The starting design was an antibody Fv set against a largely loop-built surface of an archaeal Trm112 family protein.

Target sequence: MCKLKYRLMDILACPMCRNFPLRLIVFSRDSRYSVKETMRCELYCSYHDGLIEQLKETNCKECYSFEITDGLLICQRCGRWYAIIDEIPIMLPDNFRDRKREREFVERWGDKIPPEILKTLSME

Starting design: VH: EVQLVQSGAEVKKPGESLKISCRGSGYTGIFNFIGWVRQMPGKGLEWMGIILLDNSGTRYSPSFQGQVTISADKSINTAYLQWSSLKASDTAMYYCARMVYLGFGAYWYMEYWGQGTLVTVSS VL: DIQMTQSPSSLSASVGDRVTITCRASQSISSYLNWYQQKPGKTPKLLIYAASKLQSGVPSRFSGSGSGTDFTLTISSLQPEDFATYYCQQTDELLQFSFGQGTKVEIK

Co-folded model of the target and the binder:
């Protein structure tokens, strides 16, 4: 099973509008892995939330020590959101979204979502 | 290895119903998308629609909306294409294919194809 | 609806020739274009995705280029096994993945 790293966000685009990068909000992560080698992101660093070209330094050793288990991806262009559940980004076009699973996700993580963002998720 | 096995050739009369199948094996991805393509005799490939086996969500090409039904049985990893009343113009080869959705730029492509099901509708 | 028009409809070429097939979209599709090969009586096979990315196992004599509305599939040195019909497919219009009409390549 591949472990979900922050670096994956450097390649993910919105399945509907294809905007890149997506904004990442982490709800849960593990930090139990030793880190020997790292690779700097090419375009976007989701750990520091900034474009690589605008960042002088990135703490990639610290970044690689984390594995994301649960979180939220937000397309800032169209406003759509995508859950990360058990290390899997649920990147589905609208026609294939599972609304029951999405309601369960929002119910489980609602207290970790800023109220302004939570209100936006509920309107979807 | 990903494999898609389609049901055998069919010879039918106009007005009859038909359901053909596409059974997958060897799939290791998170979501199992199957696309359907029609190829009429001597003609090119035509996009029909797509299904996510996981939840039976579908999207049809406008040309095929209301003309066929795309469905699935995820317990046996199978997609179906169904007609309630066949027409002679439905004579064609029908392909299913495993769709790949690539998060890198949200690309879609048809990586693995079934062998095709020939449907002949004649009076 | 995005219409895909291929040129030429057919061509004849000799083994070793450089073959070029074009595909034009009715509107910009960025790089959301695939190329497929279908040999006579056989199932289609993916060659190129994302306009220029070569699928694993496809010989390096195949290449794709272009973006926007104009796309090209090139076979740098035509081989006998390349006798087939080639299709482009756009994937810019989400879940409406229309094909071009095809280009038949015949070995002279």
């Amino acid at each position: 099973m591949c472990k979900l790293k922050y670096r994956l966000m450097d390649i993910l685009a919105c399945p509907m509008c294809r905007n890149f990068p997506l904004r990442l909000i982490v709800f849960s992560r593990d930090s139990r892995y030793s880190v020997k080698e790292t690779m700097r992101c090419e375009l976007y660093c989701s750990y520091h939330d900034g474009l690589i070209e605008q960042l002088k330094e990135t703490n990639c050793k610290e970044c690689y020590s984390f594995e994301i288990t649960d979180g939220l991806l937000i397309c800032q262009r169209c406003g759509r959101w995508y859950a990360i559940i058990d290390e899997i980004p649920i990147m589905l076009p609208d026609n294939f979204r599972d609304r029951k699973r999405e309601r369960e996700f929002v119910e489980r993580w609602g207290d970790k979502i800023p109220p302004e963002i939570l209100k936006t998720l509920s309107m979807e | 290895e990903v494999q898609l096995v389609q049901s055998g050739a069919e010879v039918k009369k106009p007005g009859e119903s038909l359901k053909i199948s596409c059974r997958g094996s060897g799939y290791t991805g998170i979501f199992n998308f199957i696309g359907w393509v029609r190829q009429m005799p001597g003609k090119g490939l035509e996009w029909m629609g797509i299904i996510l086996l996981d939840n039976s969500g579908t999207r049809y090409s406008p040309s095929f909306q209301g003309q066929v039904t795309i469905s699935a049985d995820k317990s046996i990893n199978t997609a179906y294409l169904q007609w309630s009343s066949l027409k002679a113009s439905d004579t064609a080869m029908y392909y299913c294919a495993r769709m790949v959705y690539l998060g890198f730029g949200a690309y879609w492509y048809m990586e693995y194809w079934g062998q095709g099901t020939l449907v002949t509708v004649s009076s | 609806d995005i219409q895909m028009t291929q040129s030429p409809s057919s061509l004849s070429a000799s083994v070793g020739d450089r073959v070029t097939i074009t595909c034009r979209a009715s509107q910009s599709i960025s790089s959301y274009l695939n190329w497929y090969q279908q040999k006579p009586g056989k199932t289609p096979k993916l060659l190129i995705y994302a306009a220029s990315k070569l699928q694993s196992g496809v010989p390096s004599r195949f290449s794709g280029s272009g973006s926007g509305t104009d796309f090209t599939l090139t076979i740098s040195s035509l081989q006998p096994e390349d006798f087939a019909t080639y299709y482009c497919q756009q994937t810019d219009e989400l879940l409406q993945f229309s094909f071009g009409q095809g280009t038949k390549v015949e070995i002279k």

All structures and changes in binding described here were computational predictions rather than experimental observations. Binder residues carry the prefix H: (heavy chain) or L: (light chain), target residues carry none, and numbering runs sequentially along each chain.

CDR-H1 and CDR-H2 covered the hydrophobic target residues I88, I90, L92 and F96. CDR-H3 reached across I11, A13, P15, R18 and P93, while the light chain gathered around R18 and also touched M16, N95 and F96. Each candidate was made from, and compared with, the parent sequence, meaning the best design up to that point.

The first candidate, H:G57V, added a branched side chain to a CDR-H2 glycine that only grazed N95 and F96. It scored below the parent sequence and was dropped. The valine could not be placed reliably, so the cause remained unclear.

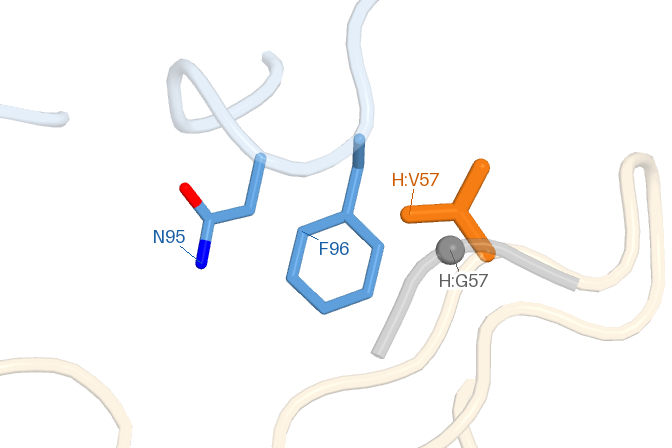
H:G57V near target N95 and F96, with the old side chain gray, the new one orange and target residues blue. Here and below, any dashes link polar atoms that lie close in one sampled model; only those that persist from model to model count as bonds in the text.

In CDR-L3, L:T91E replaced a threonine whose backbone hydrogen-bonded to R18. Predicted binding was essentially unchanged, and threonine stayed. The glutamate kept the backbone bond and added a salt bridge to R18, whose benefit may have been offset by the cost of taking charged groups out of water.

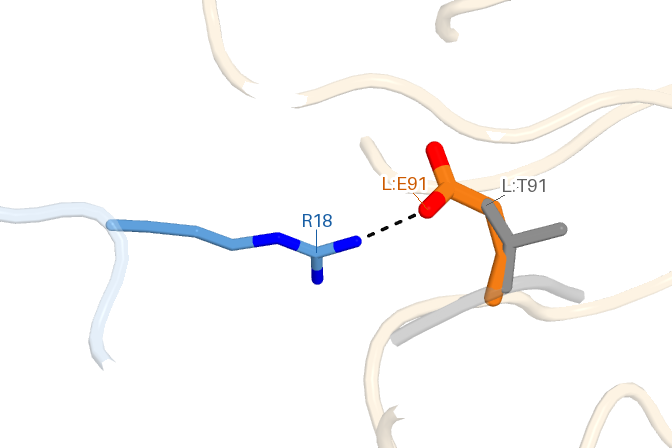
L:T91E beside target R18.

H:G103L altered a CDR-H3 glycine that shared a backbone hydrogen bond with A13. The substitution was expected to enhance affinity and entered the parent sequence. The leucine only brushed L12, A13, P89 and M91, and the A13 bond was no longer evident, but H:Y101 gained a hydrogen bond to the M91 backbone. The benefit may therefore have been indirect, reflecting how the loop settled with these particular neighbours.

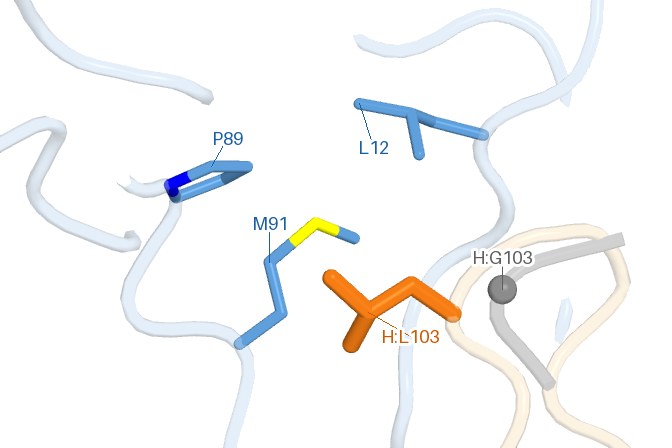
H:G103L with target L12, P89 and M91.

H:I30P+H:N55V changed a CDR-H1 isoleucine resting on I88 and a CDR-H2 asparagine hydrogen-bonded to the F96 backbone. The pair was predicted to destabilize the complex and was discarded. Proline hardly reached I88, while valine lay against F96 with no polar group to replace the bond. Either loss could have been responsible.

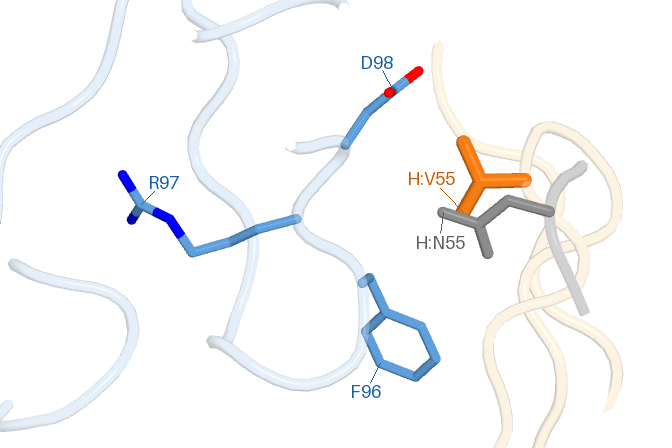
H:N55V with target F96, R97 and D98.

H:Y101L exchanged the CDR-H3 tyrosine, now bonded to the M91 backbone, for a smaller, nonpolar residue. Predicted binding was stronger, and the leucine was carried forward. It gave up the hydrogen bond and made only light contact with P15, M91 and P93. These contacts did not explain the gain, although leucine may have been easier to accommodate.

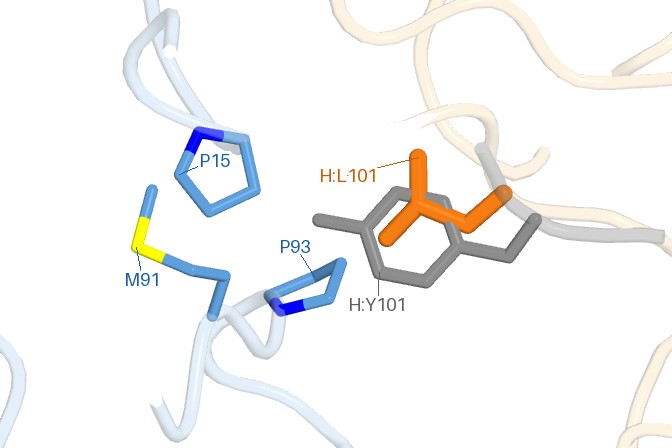
H:Y101L among target P15, M91 and P93.

In CDR-H1, H:F31I removed an aromatic ring that lay across I90 and L92. This candidate scored below the parent sequence and was set aside. Isoleucine retained only the L92 contact, and its shorter, branched shape probably covered the hydrophobic surface less fully than a ring.

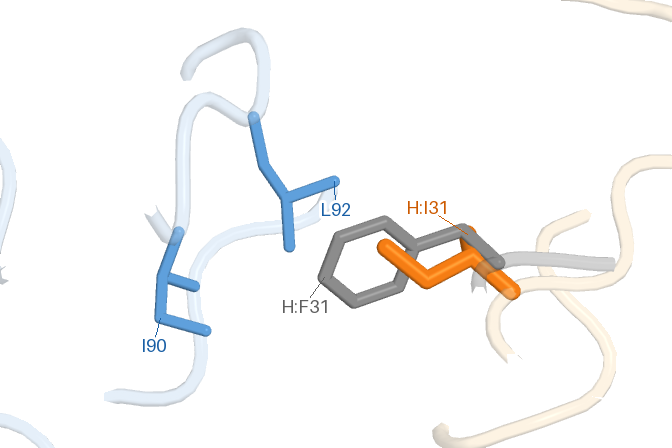
H:F31I beside target I90 and L92.

L:T91F put a bulky ring in place of the CDR-L3 threonine that bonded to R18 through its backbone. It was expected to reduce affinity and was not kept. Its own backbone bond survived, but those from H:A106 and L:D92 to R18 disappeared, along with the L:D92 salt bridge. New contacts, L:E93 with C17 and R18 and L:L95 with P93, apparently did not compensate. The ring probably disturbed the arrangement of groups around the arginine.

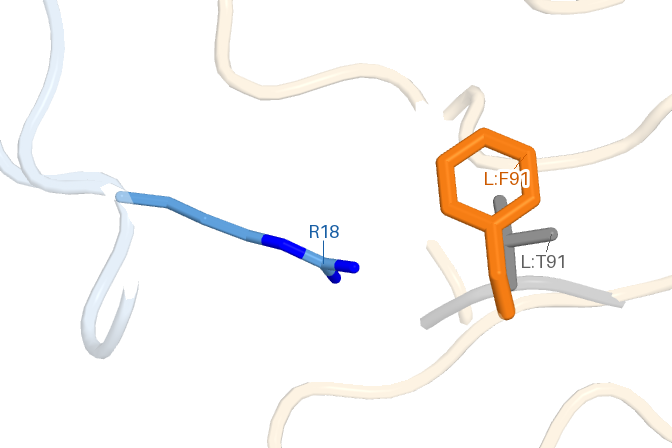
L:T91F beside target R18.

H:L52E introduced a charge at a CDR-H2 leucine that leaned on L92 and F96. Predicted binding was far weaker, and leucine remained. Glutamate still met F96 but lost L92, and H:F31 came away from I90. The likely penalty was a carboxylate stripped of water in nonpolar surroundings, with no charged partner in return.

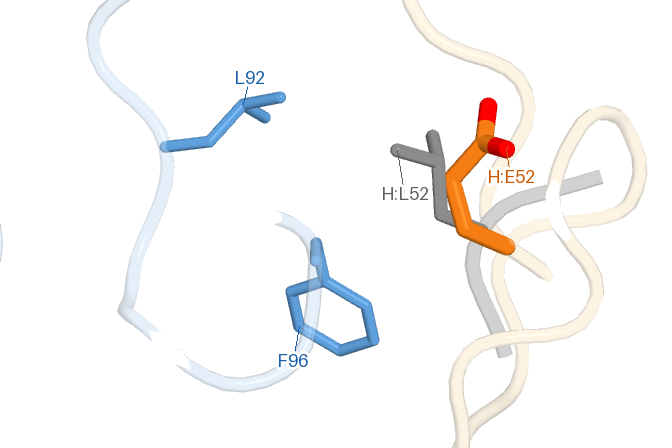
H:L52E with target L92 and F96.

H:F31Y added a hydroxyl to the CDR-H1 ring spanning I90 and L92. The candidate scored about level with the parent sequence, which was retained. Like isoleucine, tyrosine kept L92 and lost I90, yet it carried no evident penalty. This suggested that a large aromatic side chain mattered more than the I90 contact itself.

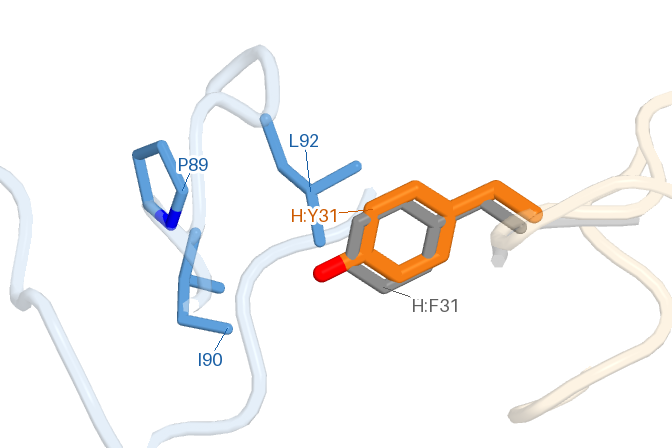
H:F31Y with target P89, I90 and L92.

L:Y32Q+L:L95V replaced a CDR-L1 tyrosine lying against R18 and a CDR-L3 leucine touching N95 and F96. Together they were predicted to destabilize the complex, and neither was adopted. Glutamine stayed against R18 and added a hydrogen bond, whereas valine made no lasting contact with the target. The shortened reach at L:95 was a plausible cause, though loss of the tyrosine ring could not be excluded.

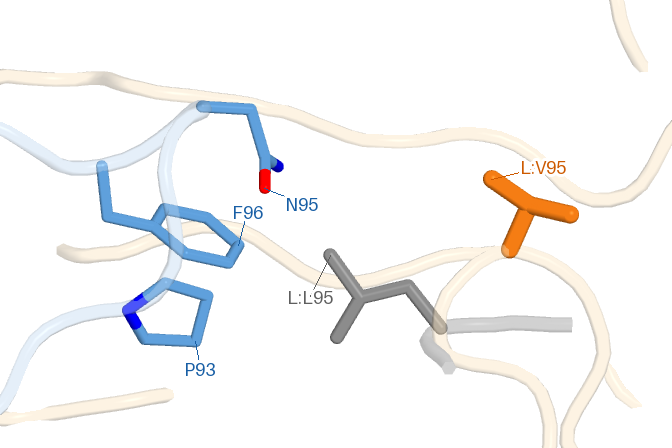
L:L95V with target P93, N95 and F96.

H:F31V traded the phenylalanine over I90 and L92 for a small, branched residue. It scored far below the parent sequence and was rejected. Valine made only glancing contact with L92. The series at this position was consistent with a need for size and reach: phenylalanine and tyrosine were comparable, isoleucine poorer and valine much poorer.

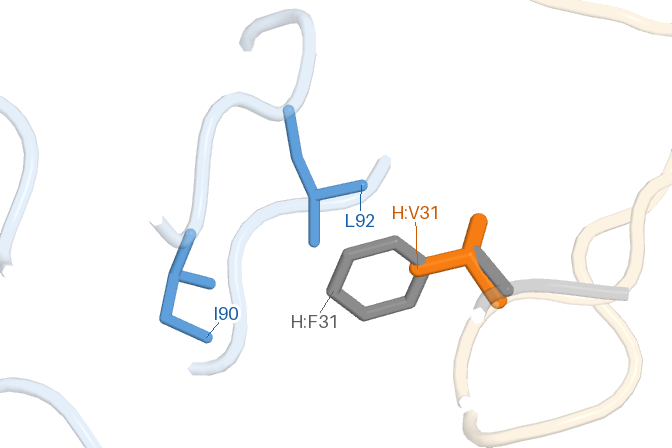
H:F31V beside target I90 and L92.

H:T58S removed a methyl group from a CDR-H2 threonine whose backbone, in the parent model at this stage, hydrogen-bonded to N95. Expected affinity hardly moved, and the substitution was not taken up. Serine merely skimmed N95 and F96, suggesting that neither the methyl nor that bond contributed much.

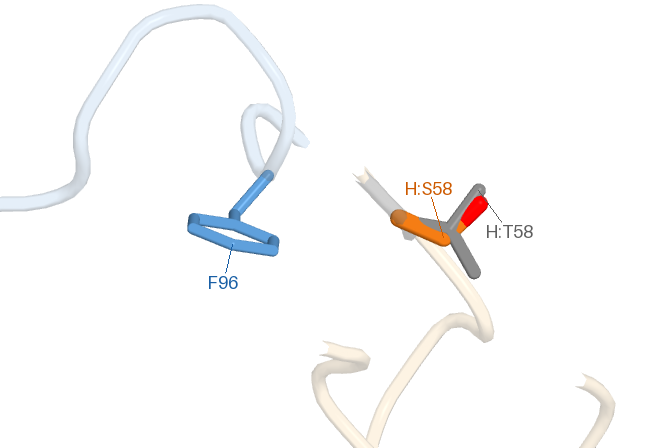
H:T58S near target F96.

H:F104A+L:D92Y changed a CDR-H3 phenylalanine resting on I11 and a CDR-L3 aspartate that held R18 by both a backbone hydrogen bond and a salt bridge. The pair was predicted to stabilize the complex, and both joined the parent sequence. Alanine still touched I11, and tyrosine kept the backbone bond without the salt bridge. The phenylalanine ring and the negative charge thus seemed dispensable, but the contacts did not explain the gain, and neither substitution could be credited alone.

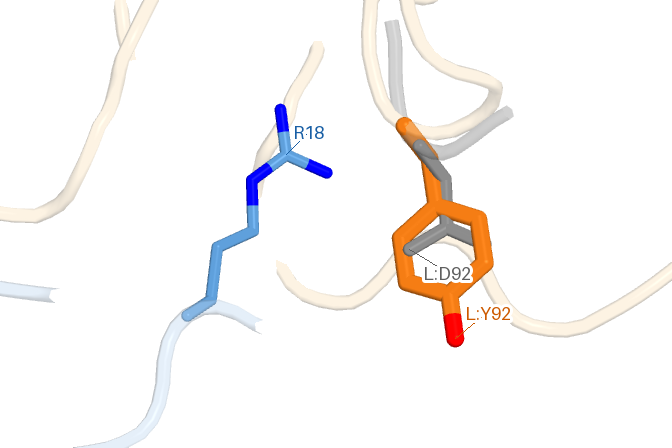
L:D92Y beside target R18.

H:F33V+H:T58Q altered a CDR-H1 phenylalanine seated on L92 and F96, together with the CDR-H2 threonine, by then only loosely touching N95 and F96. The combination was expected to reduce affinity sharply and was abandoned. Valine kept F96 but lost L92, the glutamine backbone bonded to N95, and L:L95 gained contact with P93. Since H:58 had tolerated serine, the missing ring was the likelier cause, though it was not tested separately.

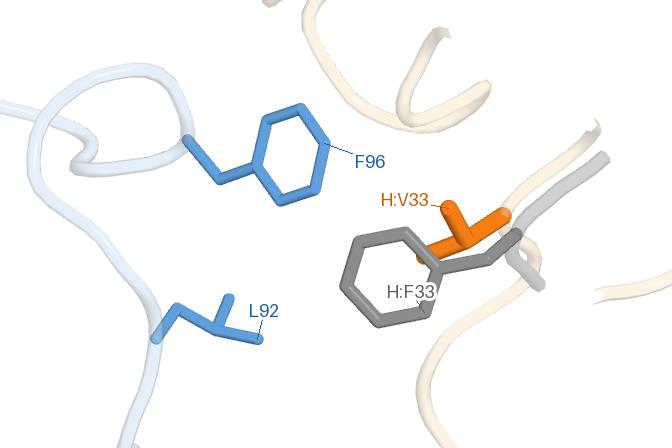
H:F33V with target L92 and F96.

H:F33P+H:A106Y replaced the same ring on L92 and F96 and enlarged a CDR-H3 alanine that nestled against R18 and bonded to it through the backbone. Predicted binding was much weaker, so the parent sequence stood. Neither new residue could be positioned with confidence. Loss of the ring, backbone strain from proline and crowding near R18 were all possible explanations.

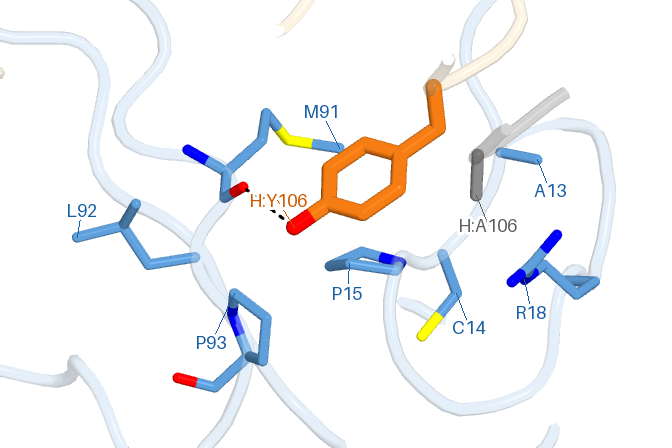
H:A106Y with nearby target residues, including P15, R18 and M91.

H:L103G restored the original CDR-H3 glycine, at a point when the leucine lay against L12 and M91 and shared a backbone hydrogen bond with A13. The candidate scored about the same as the parent sequence, and leucine was kept. Glycine preserved the A13 bond, and H:L101 gained contact with P93. The earlier advantage of leucine had apparently depended on its surroundings, which had since changed at H:101 and H:104.

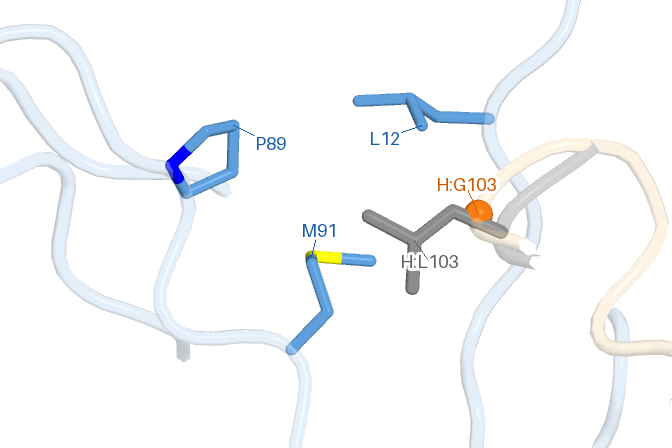
H:L103G with target L12, P89 and M91.

H:I51L shifted the branch point of a CDR-H2 residue that scarcely reached F96. The predicted stability of the complex was much the same, and isoleucine stayed. Leucine made equally faint contact, consistent with a position that took little direct part in recognition.

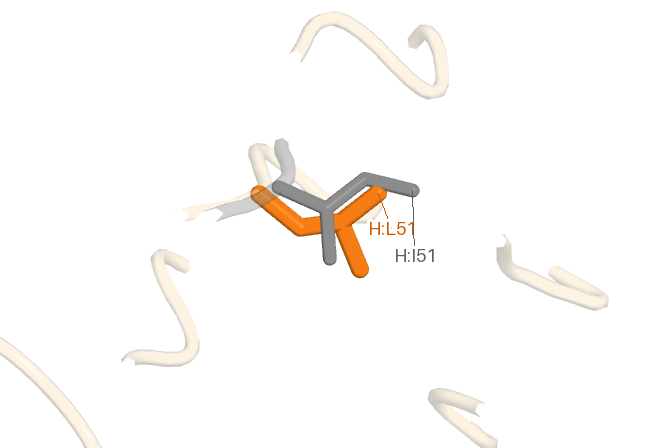
H:I51L, with no target residue close enough to be drawn.

The best design overall carried H:Y101L+H:G103L+H:F104A+L:D92Y. It scored far above the starting design, and its interface was modelled with moderate confidence.

Final design: VH: EVQLVQSGAEVKKPGESLKISCRGSGYTGIFNFIGWVRQMPGKGLEWMGIILLDNSGTRYSPSFQGQVTISADKSINTAYLQWSSLKASDTAMYYCARMVLLLAGAYWYMEYWGQGTLVTVSS VL: DIQMTQSPSSLSASVGDRVTITCRASQSISSYLNWYQQKPGKTPKLLIYAASKLQSGVPSRFSGSGSGTDFTLTISSLQPEDFATYYCQQTYELLQFSFGQGTKVEIK

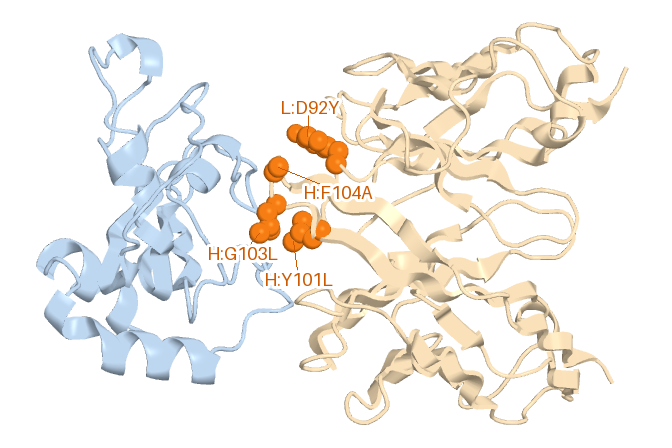
The final complex, with the target pale blue, the binder pale orange and side chains that differ from the start as orange spheres.

Against this target, the predictions favored broad hydrophobic cover over L92 and F96. That meant an aromatic residue at H:31, a nonpolar one such as leucine at H:52 and, judging from paired substitutions, phenylalanine at H:33 and leucine at L:95. H:I30 on I88 and H:N55, bonded to the F96 backbone, also appeared worth keeping, though they were changed only together.

At R18, the predictions favored backbone hydrogen bonds from H:106, L:91 and L:92, with L:Y32 alongside. A salt bridge brought no evident gain when added and was absent from the best design. In CDR-H3 they favored leucine over tyrosine at H:101, accepted either leucine or glycine at H:103 in the final setting, and preferred alanine at H:104 when paired with tyrosine at L:92. This loop held A13 and I11 through the backbones of H:103 and H:105. The changes to avoid, by these predictions, were shorter side chains or a negative charge over the hydrophobic patch, a bulky ring at L:91 and valine in place of H:G57.